# A Nanobody Against a Bacteriophage Protein, Side Chain by Side Chain

An arginine sits between a glutamine and a proline in a loop of our target, a bacteriophage protein from Betaproteobacteria. Its charged tip can donate hydrogen bonds, while its long stem offers a surface for packing.

Target sequence: MANVPLTGTYISSDKNFTFKITSADASNGVIAGTYTTNYSPIGAFASEGNVGHYGWVFSKAQGKDGVAPFNISFGGSQRPDQRPYNIVDSWNGAYLTNNTIVAEGTRSFVNSDGVVEVGSLGTLKFTLG

Starting nanobody: QVQLQESGGGLVQAGGSLRLSCAASGSTSGIVVMGWYRQAPGKQRELVAAISRGGTTNYANSVKGRFTISRDNAANTVYLQMNSLKPEDTAVYYCNVLSIRSPRDMKDYWGQGTQVTVSS

Predicted complex (target, then binder):
Amino acid sequence: MANVPLTGTYISSDKNFTFKITSADASNGVIAGTYTTNYSPIGAFASEGNVGHYGWVFSKAQGKDGVAPFNISFGGSQRPDQRPYNIVDSWNGAYLTNNTIVAEGTRSFVNSDGVVEVGSLGTLKFTLG
Amino acid sequence: QVQLQESGGGLVQAGGSLRLSCAASGSTSGIVVMGWYRQAPGKQRELVAAISRGGTTNYANSVKGRFTISRDNAANTVYLQMNSLKPEDTAVYYCNVLSIRSPRDMKDYWGQGTQVTVSS
């Protein structure tokens, strides 16, 4: 459906992040599902529930078949145990008319000097599997 | 890659003490958290204590007041002083380090484990 993300599992181009959409509420833009990252100290880790948001259409862009791309954001956080660290991932980007997501990822974390840092996860393409 | 060498386990009477040591070698520049986990037979592995590079500590409730974690950042070595030991502390204790080199390069490393047995 135009300007609504399809349900399903979107896999990053490096295969280390997934974004599963189980529902997307057109009235408020809330996305329910699962965010998963392999870049966690404990291996794969998932955040579930309300994991993203969508809605703002790029009004001057045209996609394939007349469908316009729209903004999408998603992410998750983890404190997998009581160790003095945590990570928070935030992805912000665009849902394209070919049902892919291109997003820039940001992670807040504790670095090797014990200081809170915000760093880039880079720009990745997420493809519906 | 990080290699971990544990020492200090063994058999001890209830009420006794042990001191575990773990030295990290290899690519140690990214180590931010060092700590100890334990696993008893039939149980899941659990965090015992952790310490950050800056000295922030975290302990399992079951060991607070009895165990003390410390680290020597220059030697990349973490210590666990275990006092007032109880039979329920019997487990294999694993050294763990969290290495963070970049947002995309975060990894746990684990030692082979050292047995701690507390007899009544």

All structures and effects of substitutions here are inferred from computational predictions, not measured. Residues are numbered sequentially along each chain, without an antibody numbering scheme.

At the start, that arginine, target Arg83, meets the binder's framework, CDR2 and CDR3. CDR3 also reaches the target strands bearing Phe109 and Leu121, while CDR1 and CDR2 touch target Ser112. Each variant is built on the running best and compared with it.

## Around target Arg83 and Pro41

Q: Suppose the binder takes asparagine in place of both Thr56 in CDR2 and Asp108 in CDR3. What happens to its binding?

A: It is predicted to improve, and this variant becomes the running best. Asn108 trades aspartate's salt bridge with target Arg83 for a hydrogen bond and still bonds to the backbone of target Pro41. Asn56 only grazes target Pro84, where threonine packed. Elsewhere, binder Ser29 gains a backbone hydrogen bond to target Ser112, and binder Tyr37 loses its bond to target Asp81. The salt bridge seems dispensable, but neither substitution can be credited alone.

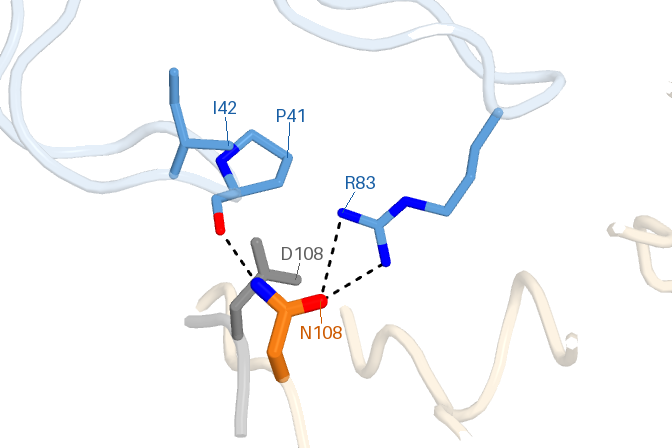
Asparagine in place of binder Asp108 beside target Pro41 and Arg83, with the old side chain gray, the new one orange and target residues blue. The close-ups each come from a single predicted structure, whose polar contacts are dashed; only those that persist from model to model count as bonds in the text.

Q: Imagine a version that differs only by phenylalanine in place of Leu98 in CDR3. How does its affinity compare?

A: Predicted affinity is lower, so leucine stays. Leu98 nestles against target Pro41, Arg83 and Tyr85. The variant cannot be placed reliably, so we can only infer that a rigid ring fits this space poorly.

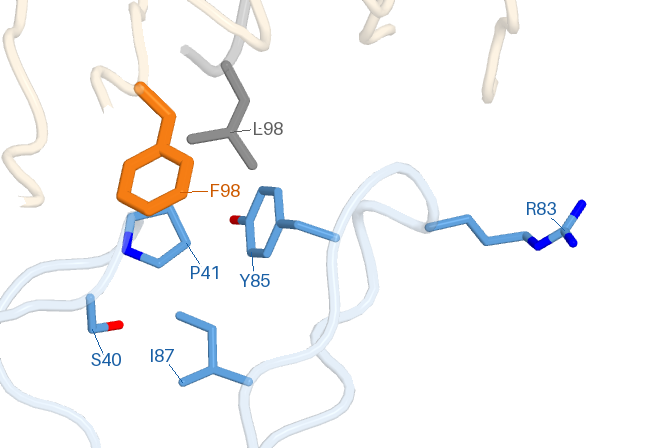
Phenylalanine in place of binder Leu98, near target Pro41, Arg83 and Tyr85.

Q: Does histidine in place of Asn108 in CDR3 make a better or a worse binder?

A: A far worse one, by prediction. Asparagine's amide links target Arg83 and the Pro41 backbone. No trustworthy arrangement emerges with histidine, whose bulkier ring may be unable to reproduce both hydrogen bonds.

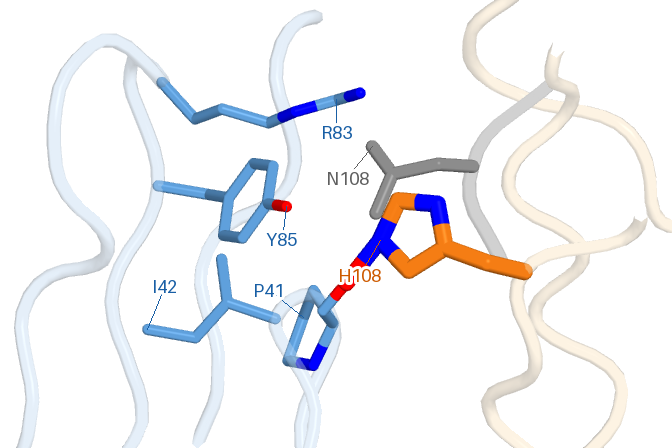
Histidine in place of binder Asn108, near target Pro41 and Arg83.

Q: Suppose we put tyrosine in place of Leu98. What happens to binding?

A: It is expected to weaken greatly. The variant's position is uncertain, so we cannot see what replaces leucine's packing. Both aromatic substitutions suggest limited room between target Pro41 and Tyr85, and tyrosine's hydroxyl may be an added burden to bury.

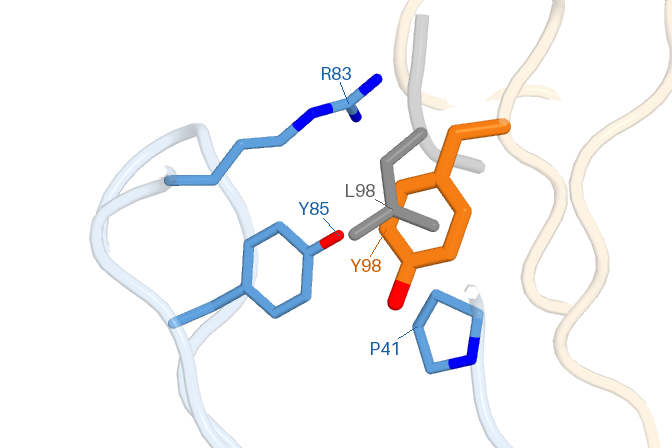
Tyrosine in place of binder Leu98, near target Pro41, Arg83 and Tyr85.

## CDR2 and the target's loop backbones

Q: Imagine serine in place of Arg53 in CDR2. How does affinity compare?

A: Computed affinity is much higher, and this becomes the running best. Arginine lay against target Ser112 and Asp113, bonding to the Ser112 backbone. Serine still touches Ser112 but hydrogen-bonds to the backbones of target Asn111 and Gly114. A short hydroxyl side chain plausibly suits this turn better than a long, flexible, charged one.

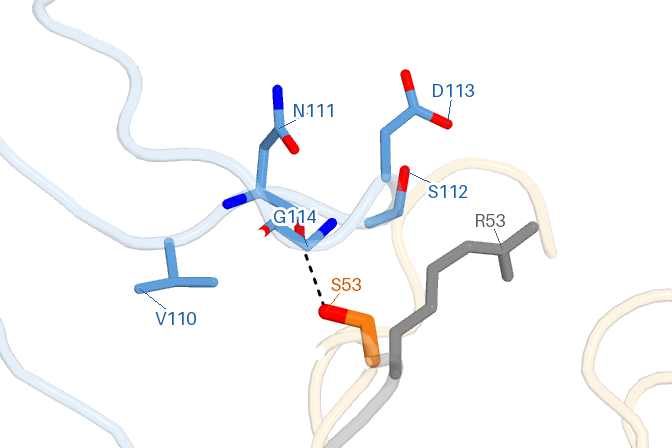
Serine in place of binder Arg53, beside target Asn111, Ser112, Asp113 and Gly114.

Q: Is the binder better or worse with leucine in place of Asn58 in CDR2?

A: It is predicted to be far worse. Asn58 hydrogen-bonds to the backbone of target Gln82, which leucine's hydrocarbon side chain cannot do. That is a likely cause, although the variant yields no dependable structure.

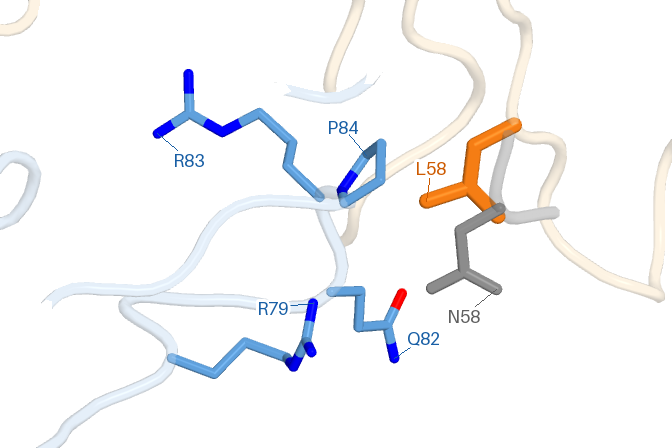
Leucine in place of binder Asn58, near target Gln82, Arg83 and Pro84.

## Across the three CDRs

Q: Suppose we introduce phenylalanine in place of Gly30 in CDR1 and arginine in place of Pro103 in CDR3. What follows?

A: Modelled binding weakens sharply. Position 30 hardly reaches target Ser112 either way. Arg103 keeps the backbone hydrogen bond to target Arg107 and adds a bond to the target Ser120 backbone, but loses proline's packing against target Arg107 and Leu121. That loss may matter, though the two substitutions cannot be separated.

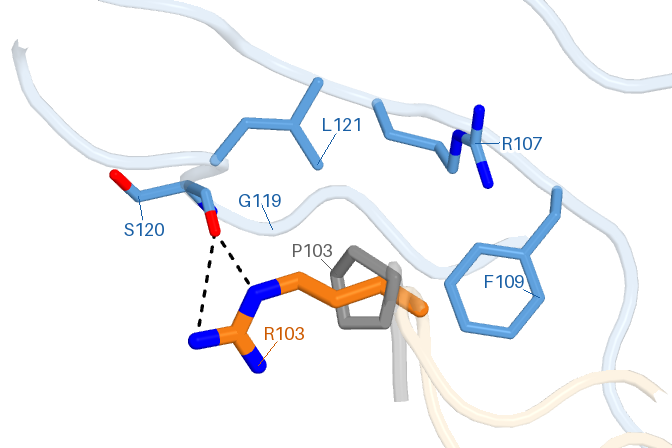
Arginine in place of binder Pro103, near target Arg107, Phe109, Ser120 and Leu121.

Q: Picture alanine in place of Val32 in CDR1. Where does affinity stand?

A: Much lower, the prediction says. Valine rests against target Asn111, whereas alanine touches Ser112, and binder Met106 loses contact with target Ser40. Valine's branched bulk may help seat the binder.

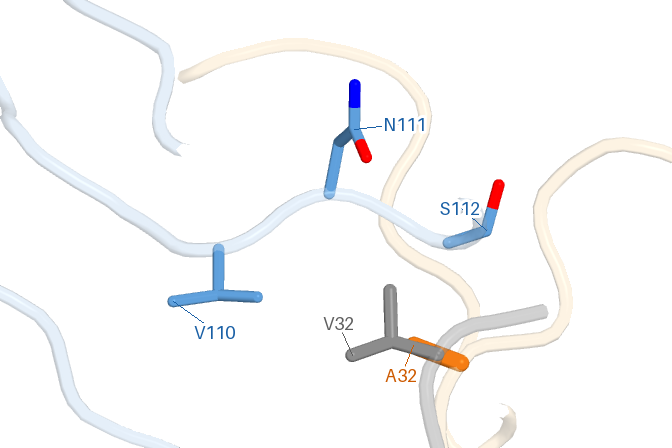
Alanine in place of binder Val32, beside target Val110, Asn111 and Ser112.

Q: Does proline in place of Ile51 in CDR2 help or harm the binder?

A: It is predicted to do great harm. Ile51 scarcely meets target Pro84, and the variant has no reliable placement, so contacts do not explain this. Proline removes a backbone hydrogen-bond donor and may distort the binder's own strand.

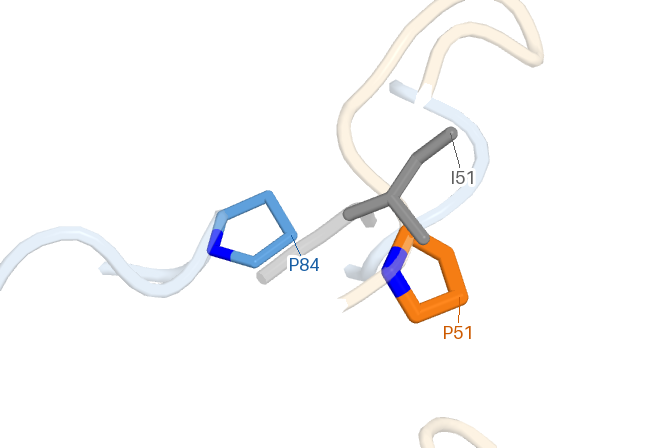
Proline in place of binder Ile51, near target Pro84.

Q: Suppose CDR3 carries asparagine in place of Pro103 and lysine in place of Arg104. What happens to binding?

A: It is expected to fall steeply. Asn103 gains a bond to the target Ser120 backbone but stops packing against target Phe109 and Gly119. Arg104 forms a salt bridge with target Asp14, touches target Phe17, Tyr39 and Leu121, and bonds to the Leu121 backbone. Lysine, lacking the broad guanidinium group, keeps only Tyr39. Either substitution could be responsible.

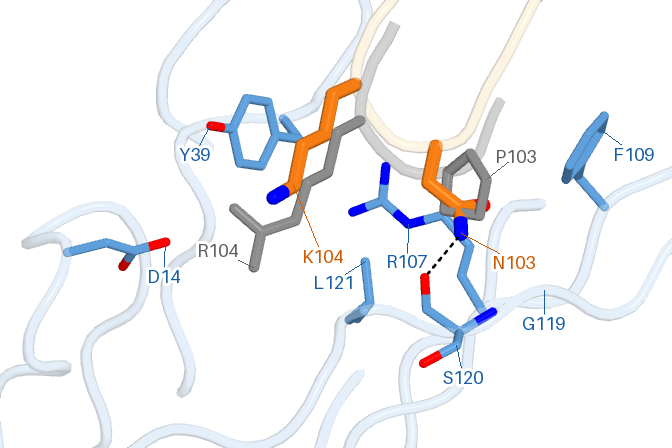
Asparagine and lysine in place of binder Pro103 and Arg104, near target Asp14, Tyr39, Phe109 and Leu121.

Q: Imagine only isoleucine in place of Pro103. How does affinity compare?

A: Computed affinity is far lower. Isoleucine keeps all of proline's partners, so local contacts offer no explanation. Proline's ring may hold CDR3 in a useful shape. Farther away, binder Val33 and Ala50 lose contact with target Pro84, hinting at a shifted fit.

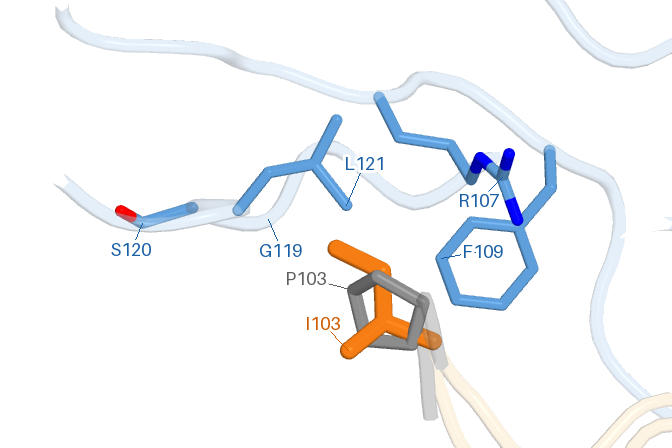
Isoleucine in place of binder Pro103, near target Arg107, Phe109 and Leu121.

Q: Would you judge the binder better or worse with proline in place of Ser52 in CDR2?

A: Far worse, as modelled. Both residues lie against target Pro84, but neighbouring binder Ser53 now bonds to the backbone of target Ser112 and loses Asn111. Proline may bend CDR2 away from its preferred shape.

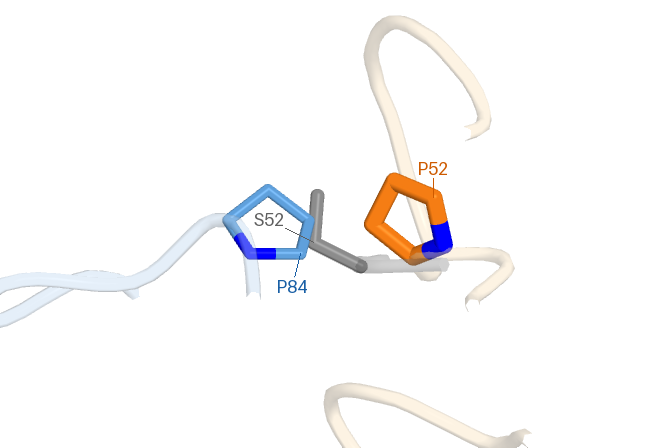
Proline in place of binder Ser52, beside target Pro84.

## The target's Pro41, Ser112 and Arg83 loops

Q: Suppose we put leucine in place of Met106 in CDR3. What happens to binding?

A: It is predicted to improve, and leucine joins the running best. Methionine touched target Ser40, Pro41, Ile87 and Arg107. Leucine concentrates on target Tyr39, Ser40 and Pro41, and binder Arg104 gains a hydrogen bond to Tyr39, although binder Ser53 loses its bond to target Gly114. The compact, branched side chain may fit this loop more snugly.

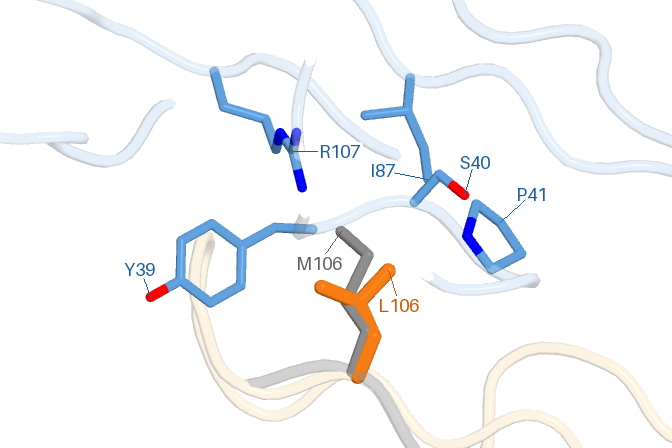
Leucine in place of binder Met106, near target Tyr39, Ser40, Pro41, Ile87 and Arg107.

Q: Imagine valine in place of Ser53 together with isoleucine in place of Leu98. How does affinity compare?

A: Predicted affinity is lower. Val53 touches target Ser112 but, lacking a hydroxyl, loses the bond to the Asn111 backbone. Ile98 retains target Pro41 and Tyr85 and adds Arg83, while binder Leu106 loses target Tyr39. The missing hydrogen bond is a plausible cause, but neither substitution is tested alone.

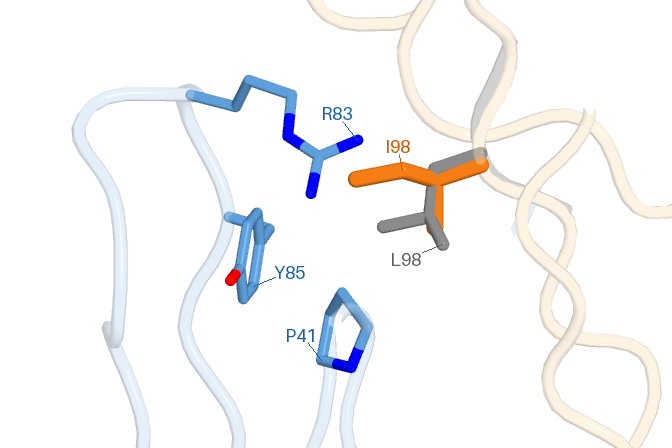
Isoleucine in place of binder Leu98, near target Pro41, Arg83 and Tyr85.

Q: Does asparagine in place of Gly30 in CDR1 make a better or a worse binder?

A: Neither: predicted binding is comparable, and glycine stays. Both residues merely brush target Ser112, so the added amide apparently finds little to do.

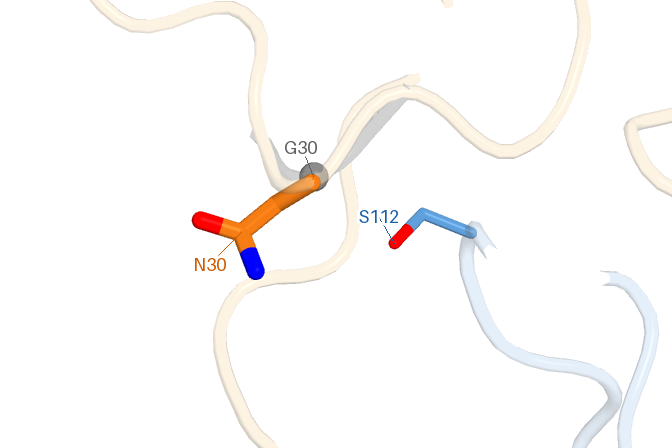
Asparagine in place of binder Gly30, near target Ser112.

Q: Suppose CDR3 takes tryptophan in place of Asn96. What happens to binding?

A: It is expected to weaken greatly. Asparagine's hydrogen bond to target Arg83 gives way to packing against Pro84. Binder Tyr37 also loses a hydrogen bond to Arg83, and binder Val33 loses contact with target Arg83 and Tyr85. The large indole probably disrupts the arrangement around the arginine.

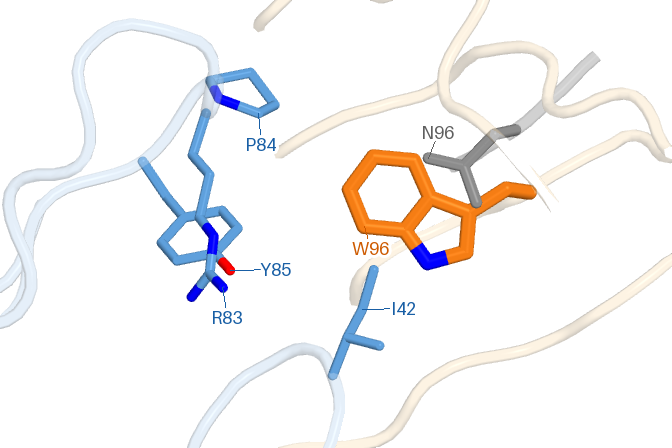
Tryptophan in place of binder Asn96, near target Arg83, Pro84 and Tyr85.

## The whole interface

The overall best design carries Ser53, Asn56, Leu106 and Asn108. It is predicted to bind far better than the start, and its interface is modelled with confidence.

Final sequence: QVQLQESGGGLVQAGGSLRLSCAASGSTSGIVVMGWYRQAPGKQRELVAAISSGGNTNYANSVKGRFTISRDNAANTVYLQMNSLKPEDTAVYYCNVLSIRSPRDLKNYWGQGTQVTVSS

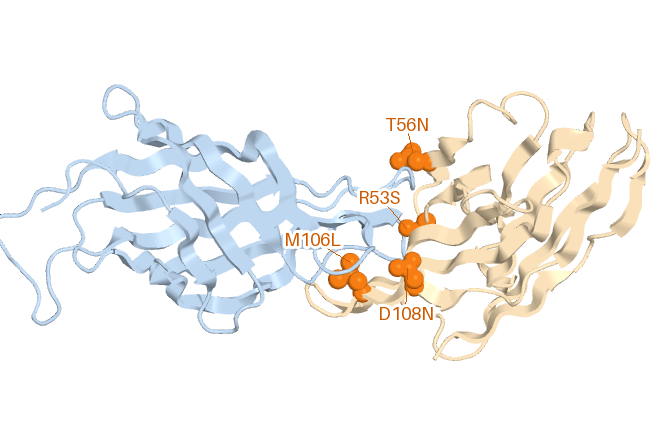
The final complex, with the target pale blue, the binder pale orange and side chains that differ from the start as orange spheres.

So what does this target want? Around target Arg83, the predictions favor neutral hydrogen-bonding partners, namely binder Tyr37, Asn96 and Asn108, supported by packing from Val33 and Leu47. Against target Pro41, they favor leucines at binder positions 98 and 106.

Along the target's strands, they favor keeping binder Pro103 and, less certainly, Arg104, which is never changed alone. Exposed target backbone appears to suit small polar side chains, binder Ser53 and Asn58, while binder Val32 supplies modest bulk against target Asn111.

The predictions disfavor aromatic rings at binder positions 96, 98 and 108, proline at 51 or 52, alanine at 32, and a hydrocarbon side chain where Asn58 makes its hydrogen bond.